Client: My target is hydroxysteroid (17-beta) dehydrogenase 7: MKKVVLVTGANRGIGLALCERLLSHDTEGLLLCLACRNMQRAQAARSDLLASHPAAQVDVLQMDTSSVSSVLSAAQEIKVRYDRLDYLYLNAGIMPNPEFDVKAFFKGLFSRYTTYFSLSLAQNS

My starting minibinder is: MPINVYIFADDAEELREELEIAADIVRRFDPDPDDVPVYVLNPSGSEVEDTVKVGGVRFRLRVL

Modelled complex:
Amino acid sequence: MKKVVLVTGANRGIGLALCERLLSHDTEGLLLCLACRNMQRAQAARSDLLASHPAAQVDVLQMDTSSVSSVLSAAQEIKVRYDRLDYLYLNAGIMPNPEFDVKAFFKGLFSRYTTYFSLSLAQNS
Amino acid sequence: MPINVYIFADDAEELREELEIAADIVRRFDPDPDDVPVYVLNPSGSEVEDTVKVGGVRFRLRVL
Repeated sequence: MKKVVLVTGANRGIGLALCERLLSHDTEGLLLCLACRNMQRAQAARSDLLASHPAAQVDVLQMDTSSVSSVLSAAQEIKVRYDRLDYLYLNAGIMPNPEFDVKAFFKGLFSRYTTYFSLSLAQNS
Repeated sequence: MPINVYIFADDAEELREELEIAADIVRRFDPDPDDVPVYVLNPSGSEVEDTVKVGGVRFRLRVL
């Protein structure tokens, strides 16, 4: 059974980088759903991810985070498509802080107090 | 099954906006959610709040 992961702002920046890292660790255990306002950019990001990870399962979904009705419609669509959501990554910033440490970010994901997805990127690398 | 939420926001205003989005999505799967874990990735954030209620959802915040 695949874990369902929704990533907003996934077409570039930190959101796309996150998607690449998730698929590098677990290509076939995840179902990534890229939630983007611009569907053309979402499809381009999907194509890039699949080119690097041909066995991956990557879906796209239109969602405008500035519109409550769009968010609610997107949430309903996810419910219909998958009937579950395991991880939700919300990325507000397009440009990361210059001092952002990608390695520390992924290491922090595995030191969480609560249950986490089986992304052991820091431990398995 | 609990939903794990990860937020990357540049400041507190963006964090609050993302929590509103998270609440809308979470309530679709759990109409009365409680203590939803949120992991905040903000290098400049020294947010001290452990729990916040946004959009009818109580979030338990941790800074990574």

Where do they meet?

Consultant: All structures and binding outcomes here are computed, not measured. The binder's first strand pairs with the target's strand around Leu88 and Leu90, while its first helix lies against the target's helix from Val71 to Lys79. Each variant builds on the best design so far, the template.

Client: Leu41, on the binder's second strand, rests against target Phe105. What would you anticipate with glutamate in its place?

Consultant: A predicted decline, with no reliable bound arrangement. A carboxylate is probably a poor substitute for a hydrocarbon beside that aromatic ring.

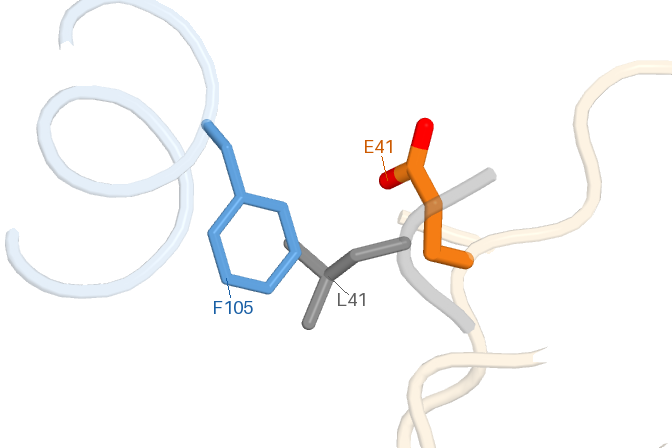
Glutamate (orange) in place of binder Leu41 (gray), with target Phe105 (blue). Throughout, dashed lines are the polar contacts of just the one model drawn; the text goes by what most predictions agree on, which may be fewer bonds.

Client: Binder Ile21 touches target Thr65, Val71 and Leu90; binder Arg60 has no steady partner. Would glutamate in place of Ile21 and lysine in place of Arg60 strengthen binding?

Consultant: No, it is predicted to weaken, and the binder's placement becomes uncertain. I suspect the cost of burying charge at position 21, though the swaps aren't separated.

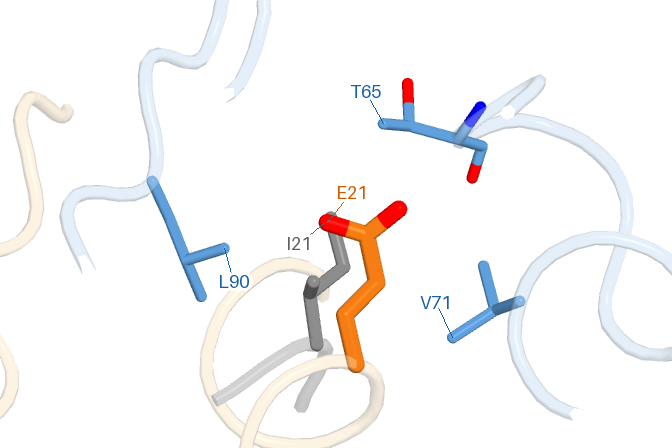
Glutamate in place of binder Ile21, with target Thr65, Val71 and Leu90.

Client: Which way does affinity move with aspartate in place of Tyr6 and tyrosines in place of Ile21 and Arg28? Tyr6 lies against target Tyr87, Tyr89 and Leu109, and Arg28 against target Ala75 and Gln76.

Consultant: Downward, in the prediction, with no convincing complex. Lost aromatic packing at position 6 or crowding at 21 could be responsible.

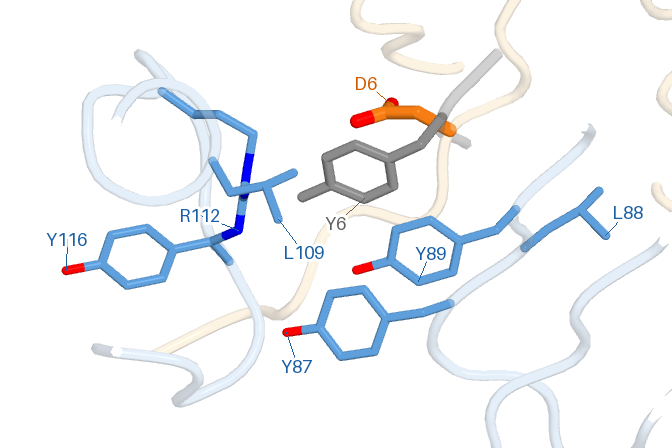
Aspartate in place of binder Tyr6, overlaid on the template's pose, with target Tyr87, Tyr89 and Leu109.

Client: What about leucine in place of Ala9, glycine in place of Ala9's neighbour Asp10, and glutamine in place of Phe29? Ala9 grazes target Ala92, Asp10 lacks a steady contact, and Phe29 nestles among target Ile78, Lys79, Arg84 and Leu85.

Consultant: Expect a decline. No dependable pose emerges; losing the ring may matter, but so may reshaping the binder's loop.

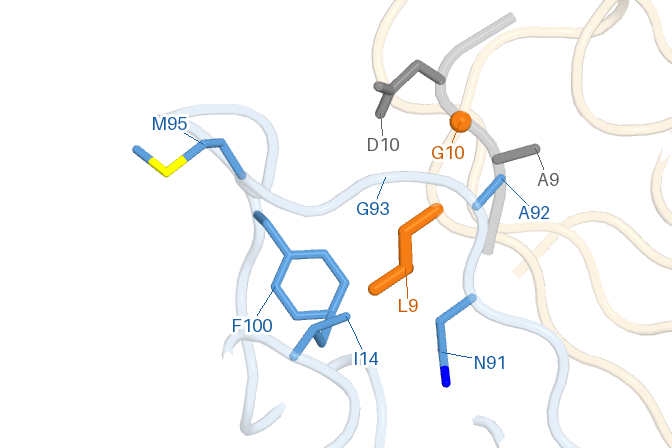
Leucine and glycine in place of binder Ala9 and Asp10, overlaid on the template's pose, with target Asn91, Ala92 and Gly93.

Client: Would binding get stronger with just alanine in place of Phe29?

Consultant: No, modelled binding weakens, again without a clear pose. This isolates Phe29: a methyl group probably cannot fill the space its ring occupies by target Ile78 and Leu85.

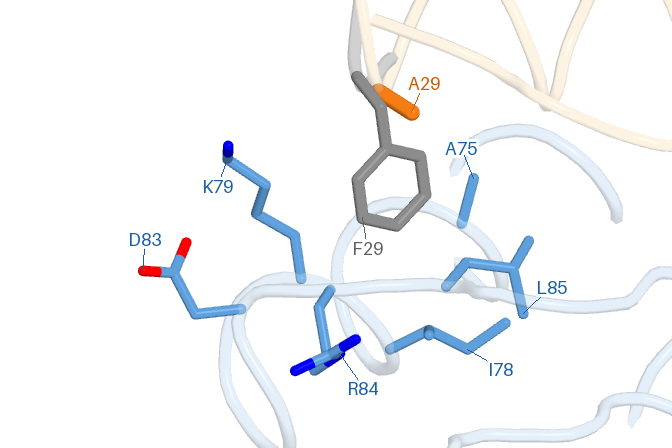
Alanine in place of binder Phe29, overlaid on the template's pose, with target Ile78, Lys79, Arg84 and Leu85.

Client: Where does affinity go with glutamate in place of Asn4, serine in place of Phe8 and threonine in place of Arg28? Asn4 pairs with the target's backbone at Asp86 and Leu88, Phe8 touches target Ile14, Asn91 and Pro96, and Arg28 hydrogen-bonds to target Gln76.

Consultant: Sharply upward, by prediction, making this the template. Glu4 and Ser8 preserve the strand pairing, Thr28 makes a backbone hydrogen bond to target Lys79, and binder Ile25 reaches target Ala75. Smaller side chains may let the binder settle closer, but no single swap earns the credit.

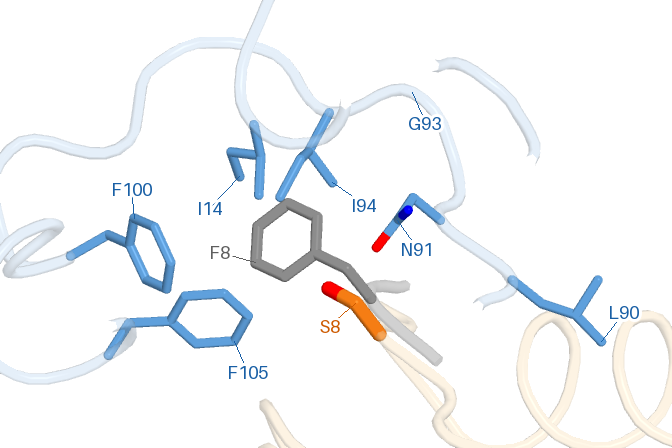
Serine in place of binder Phe8, with target Ile14, Leu90 and Asn91.

Client: Ser8 pairs with target Leu90 and Ala92, and binder Glu18 leans on that leucine. What would you anticipate from proline in place of Ser8 and lysine in place of Glu18?

Consultant: A predicted improvement, and both carry forward. Proline, lacking an amide hydrogen, trades the pairing for packing against target Leu90. Lys18 hydrogen-bonds to that residue's backbone, which may more than compensate.

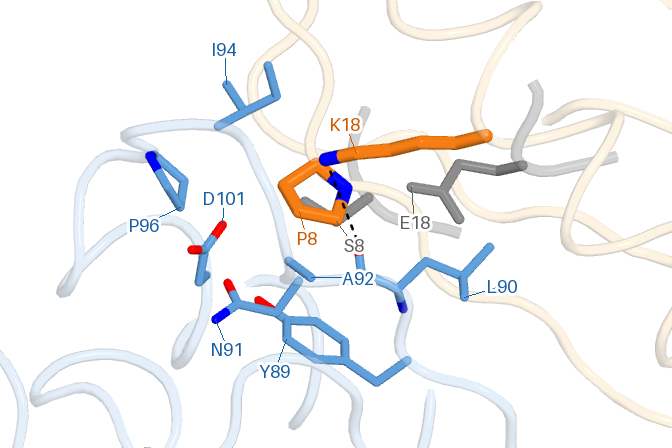
Proline and lysine in place of binder Ser8 and Glu18, with target Leu90, Asn91 and Ala92.

Client: Would glutamine in place of Pro8, beside target Leu90, and glutamate in place of Phe29, beside target Ile78, strengthen binding?

Consultant: No, it is predicted to weaken greatly, with no trustworthy pose. That fits a need for the ring at 29, although glutamine may contribute.

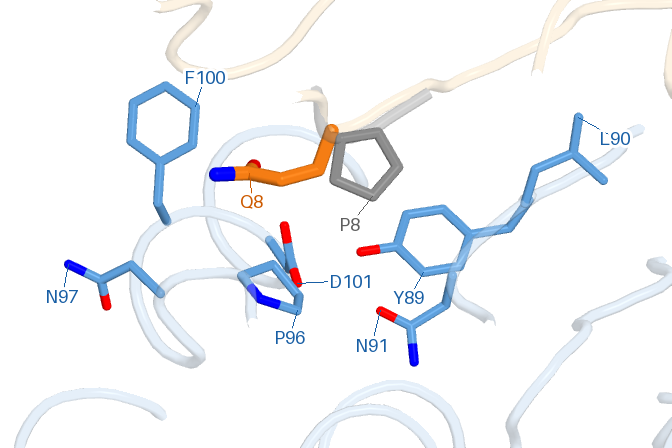
Glutamine in place of binder Pro8, overlaid on the template's pose, with target Leu90 and Asn91.

Client: Which direction does affinity take with arginine in place of Asp10, the loop residue without a steady partner?

Consultant: Upward, as computed, so Arg10 joins the template. It only brushes target Ile94, which hardly explains the gain.

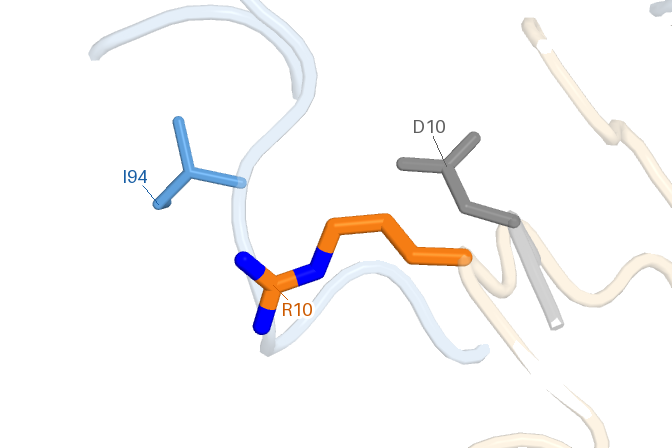
Arginine in place of binder Asp10, with target Ile94.

Client: Pro8 now touches target Leu90, Asn91 and Met95; binder Ala12 has no lasting contact. What follows from serine in place of Pro8 and glutamate in place of Ala12?

Consultant: Essentially no predicted change, so the template stays. Ser8 regains a backbone bond to target Leu90 while Lys18 loses its own, possibly an even trade.

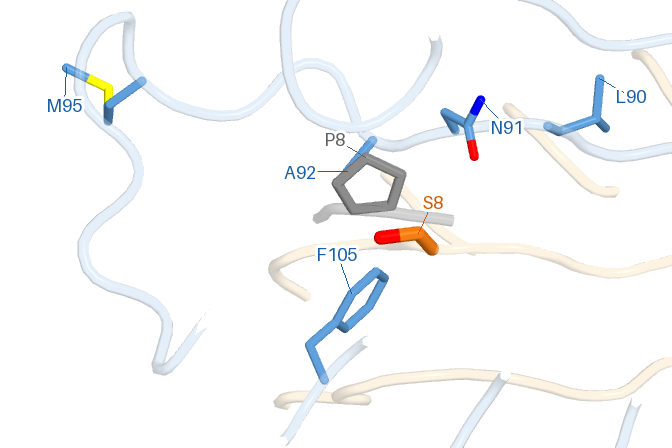
Serine in place of binder Pro8, with target Leu90, Met95 and Phe105.

Client: Would binding strengthen with histidine in place of Ile21, arginine in place of Thr28 and serine in place of Phe29? Their target partners include Val71, Ala75 and Ile78, respectively.

Consultant: No, expect it to weaken severely, with no settled placement. Making two hydrophobic anchors polar is the likely cause.

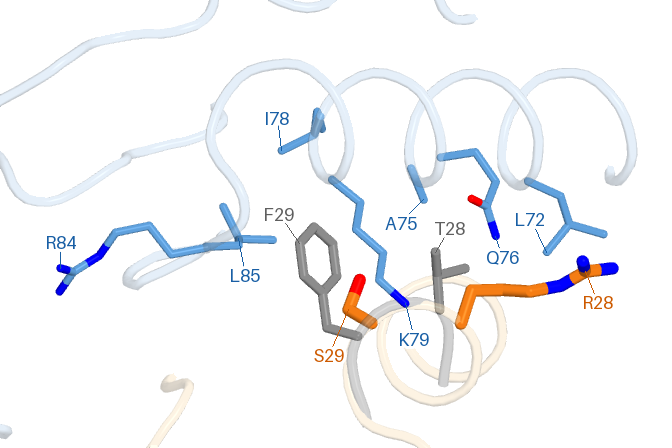
Arginine and serine in place of binder Thr28 and Phe29, overlaid on the template's pose, with target Ala75, Ile78 and Lys79.

Client: How does affinity move with glutamine in place of Val5 and isoleucine in place of Tyr6? Those strand residues cover target Leu88 and Tyr89, respectively.

Consultant: Steeply downward in the prediction, leaving the pose unresolved. Backbone pairing probably needs support from side-chain packing, which either swap could disturb.

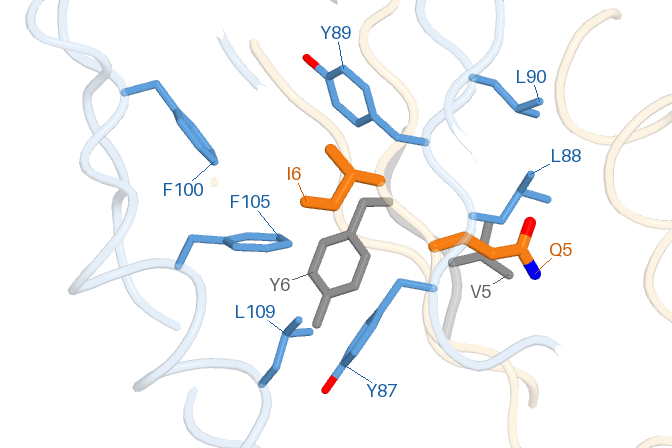
Glutamine and isoleucine in place of binder Val5 and Tyr6, with target Leu88 and Tyr89.

Client: And what would you expect from phenylalanine alone in place of Tyr6?

Consultant: Essentially unchanged modelled binding, so Tyr6 stays. Phe6 keeps the pairing and touches target Tyr87, Tyr89 and Arg112, suggesting the hydroxyl is dispensable.

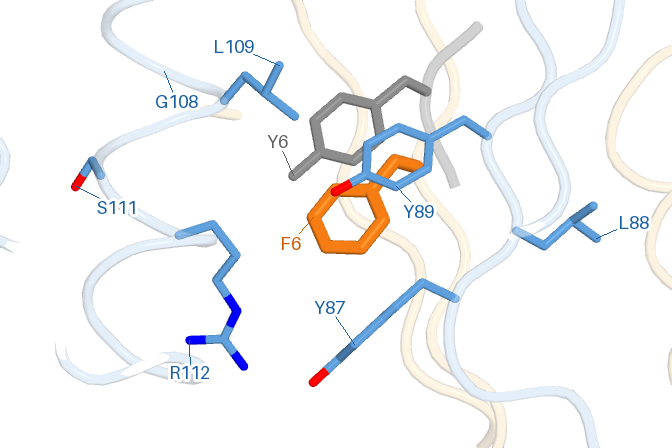
Phenylalanine in place of binder Tyr6, with target Tyr87, Tyr89 and Arg112.

Client: Binder Ile3 sits in a loop against target Leu85. Would glutamate in its place tighten binding?

Consultant: No, predicted binding weakens. Glu3 gains a salt bridge to target Lys3 and hydrogen bonds, but approaches the target's negative Asp86, and the binder shifts. Repulsion and lost hydrophobic packing may outweigh the new bonds.

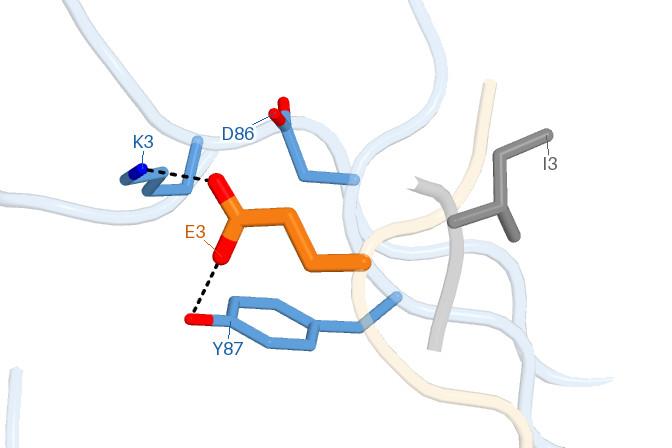
Glutamate in place of binder Ile3, with the template overlaid on the new pose beside target Lys3, Asp86 and Tyr87.

Client: Where does affinity head with asparagine in place of Glu4, histidine in place of Lys18 and arginine in place of Asp24? Glu4 touches target Tyr87, Lys18 now bonds to the target's backbone at Leu90 and Ala92, and Asp24 meets target Leu72.

Consultant: Downward, as modelled. Asn4 keeps the pairing and Arg24 adds target Val68 and Val71, but the pose moves and His18 lacks the Leu90 bond. That loss may count for more than the extra packing.

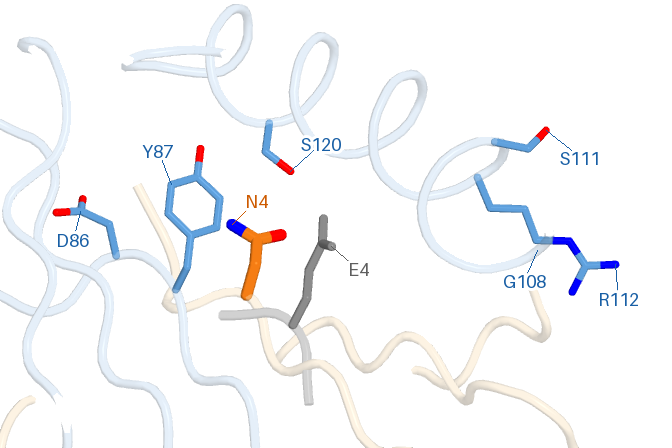
Asparagine in place of binder Glu4, with target Asp86 and Tyr87.

Client: From those same template contacts, what do you anticipate with asparagines in place of both Glu4 and Lys18?

Consultant: A large predicted decline. Asn4 adds a hydrogen bond to target Arg112, but Asn18 scarcely reaches target Leu90. It seems too short to make lysine's backbone bonds, though position 4 may share the blame.

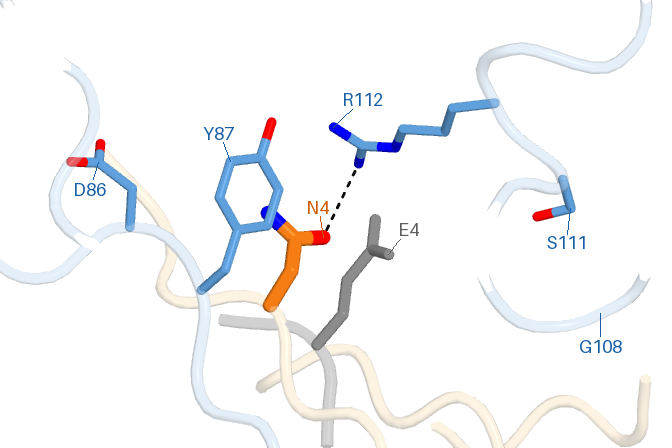
Asparagine in place of binder Glu4, with target Asp86, Tyr87 and Arg112.

Client: Would histidine in place of Thr28, isoleucine in place of Phe29 and tyrosine in place of Leu64 strengthen binding? The first two both contact target Lys79; Leu64 now has no steady partner.

Consultant: No, computed binding is much weaker. His28 bonds to target Gln76, and Tyr64 skims target Gly108. Ile29 retains target Ile78 and Leu85 but loses Arg84, hinting that hydrophobicity without the ring's breadth is insufficient.

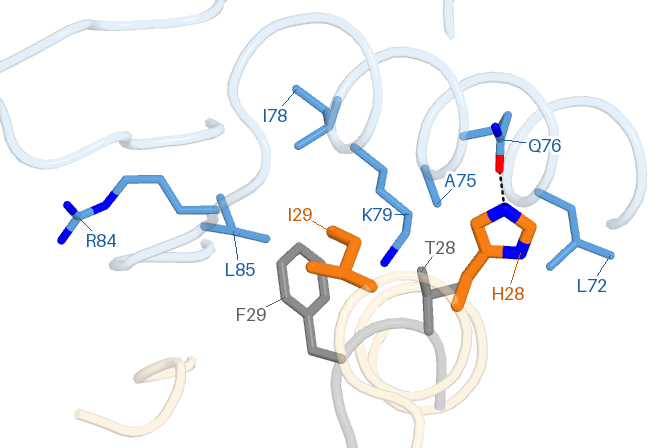
Histidine and isoleucine in place of binder Thr28 and Phe29, with target Gln76, Ile78 and Leu85.

Client: Which way does affinity go with tryptophan in place of Ile21, valine in place of Ile25 and arginine in place of Leu41? Ile21 still reaches target Leu90, Ile25 contacts target Val71, Ala75 and Leu88, and Leu41 now just grazes target Ala104.

Consultant: Far downward, by prediction. The binder shifts, and although Arg41 meets target Phe105, Trp21 loses target Leu90 and Val25 keeps only target Leu88. The helix probably needs closely matched side-chain sizes.

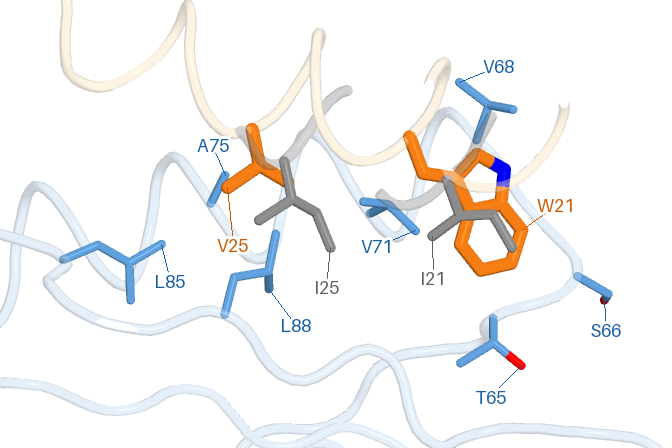
Tryptophan and valine in place of binder Ile21 and Ile25, with target Thr65, Val71 and Leu88.

Client: Which design comes out best overall?

Consultant: The one carrying Glu4, Pro8, Arg10, Lys18 and Thr28, predicted to bind far better than the start: MPIEVYIPARDAEELREKLEIAADIVRTFDPDPDDVPVYVLNPSGSEVEDTVKVGGVRFRLRVL

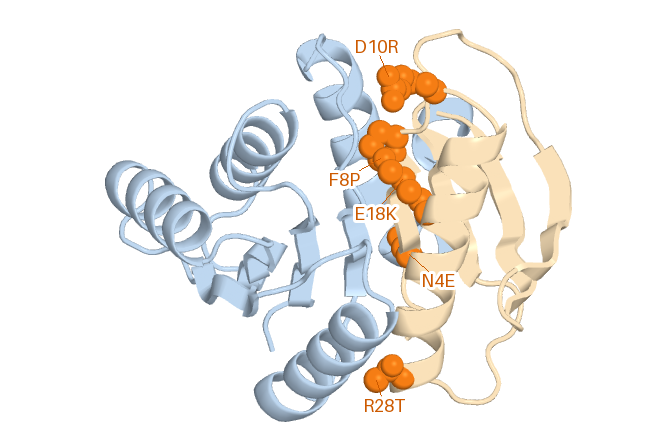
The final complex, with the target pale blue, the binder pale orange and side chains that differ from the start as orange spheres.

Client: So what does this target want from a binder?

Consultant: The predictions favor a paired strand beside a snug hydrophobic helix face. On the binder's strand, keep the backbone bonds at positions 4 and 6, a nonpolar Val5, and tyrosine or phenylalanine at 6. Position 8 accommodates proline or serine. On its helix, keep Ile21, Ile25 and especially Phe29, with a long hydrogen-bond donor such as Lys18 reaching the target's backbone. Arg10 helps for unclear reasons, while the support for Glu4 and Thr28 comes only from combined swaps.

The predictions discourage negative charge at binder positions 3 and 41, and trimming Phe29 to alanine. Less directly, they argue against polar residues at 5, 21 or 29, resizing the helix's isoleucines at 21 and 25, and shortening Lys18.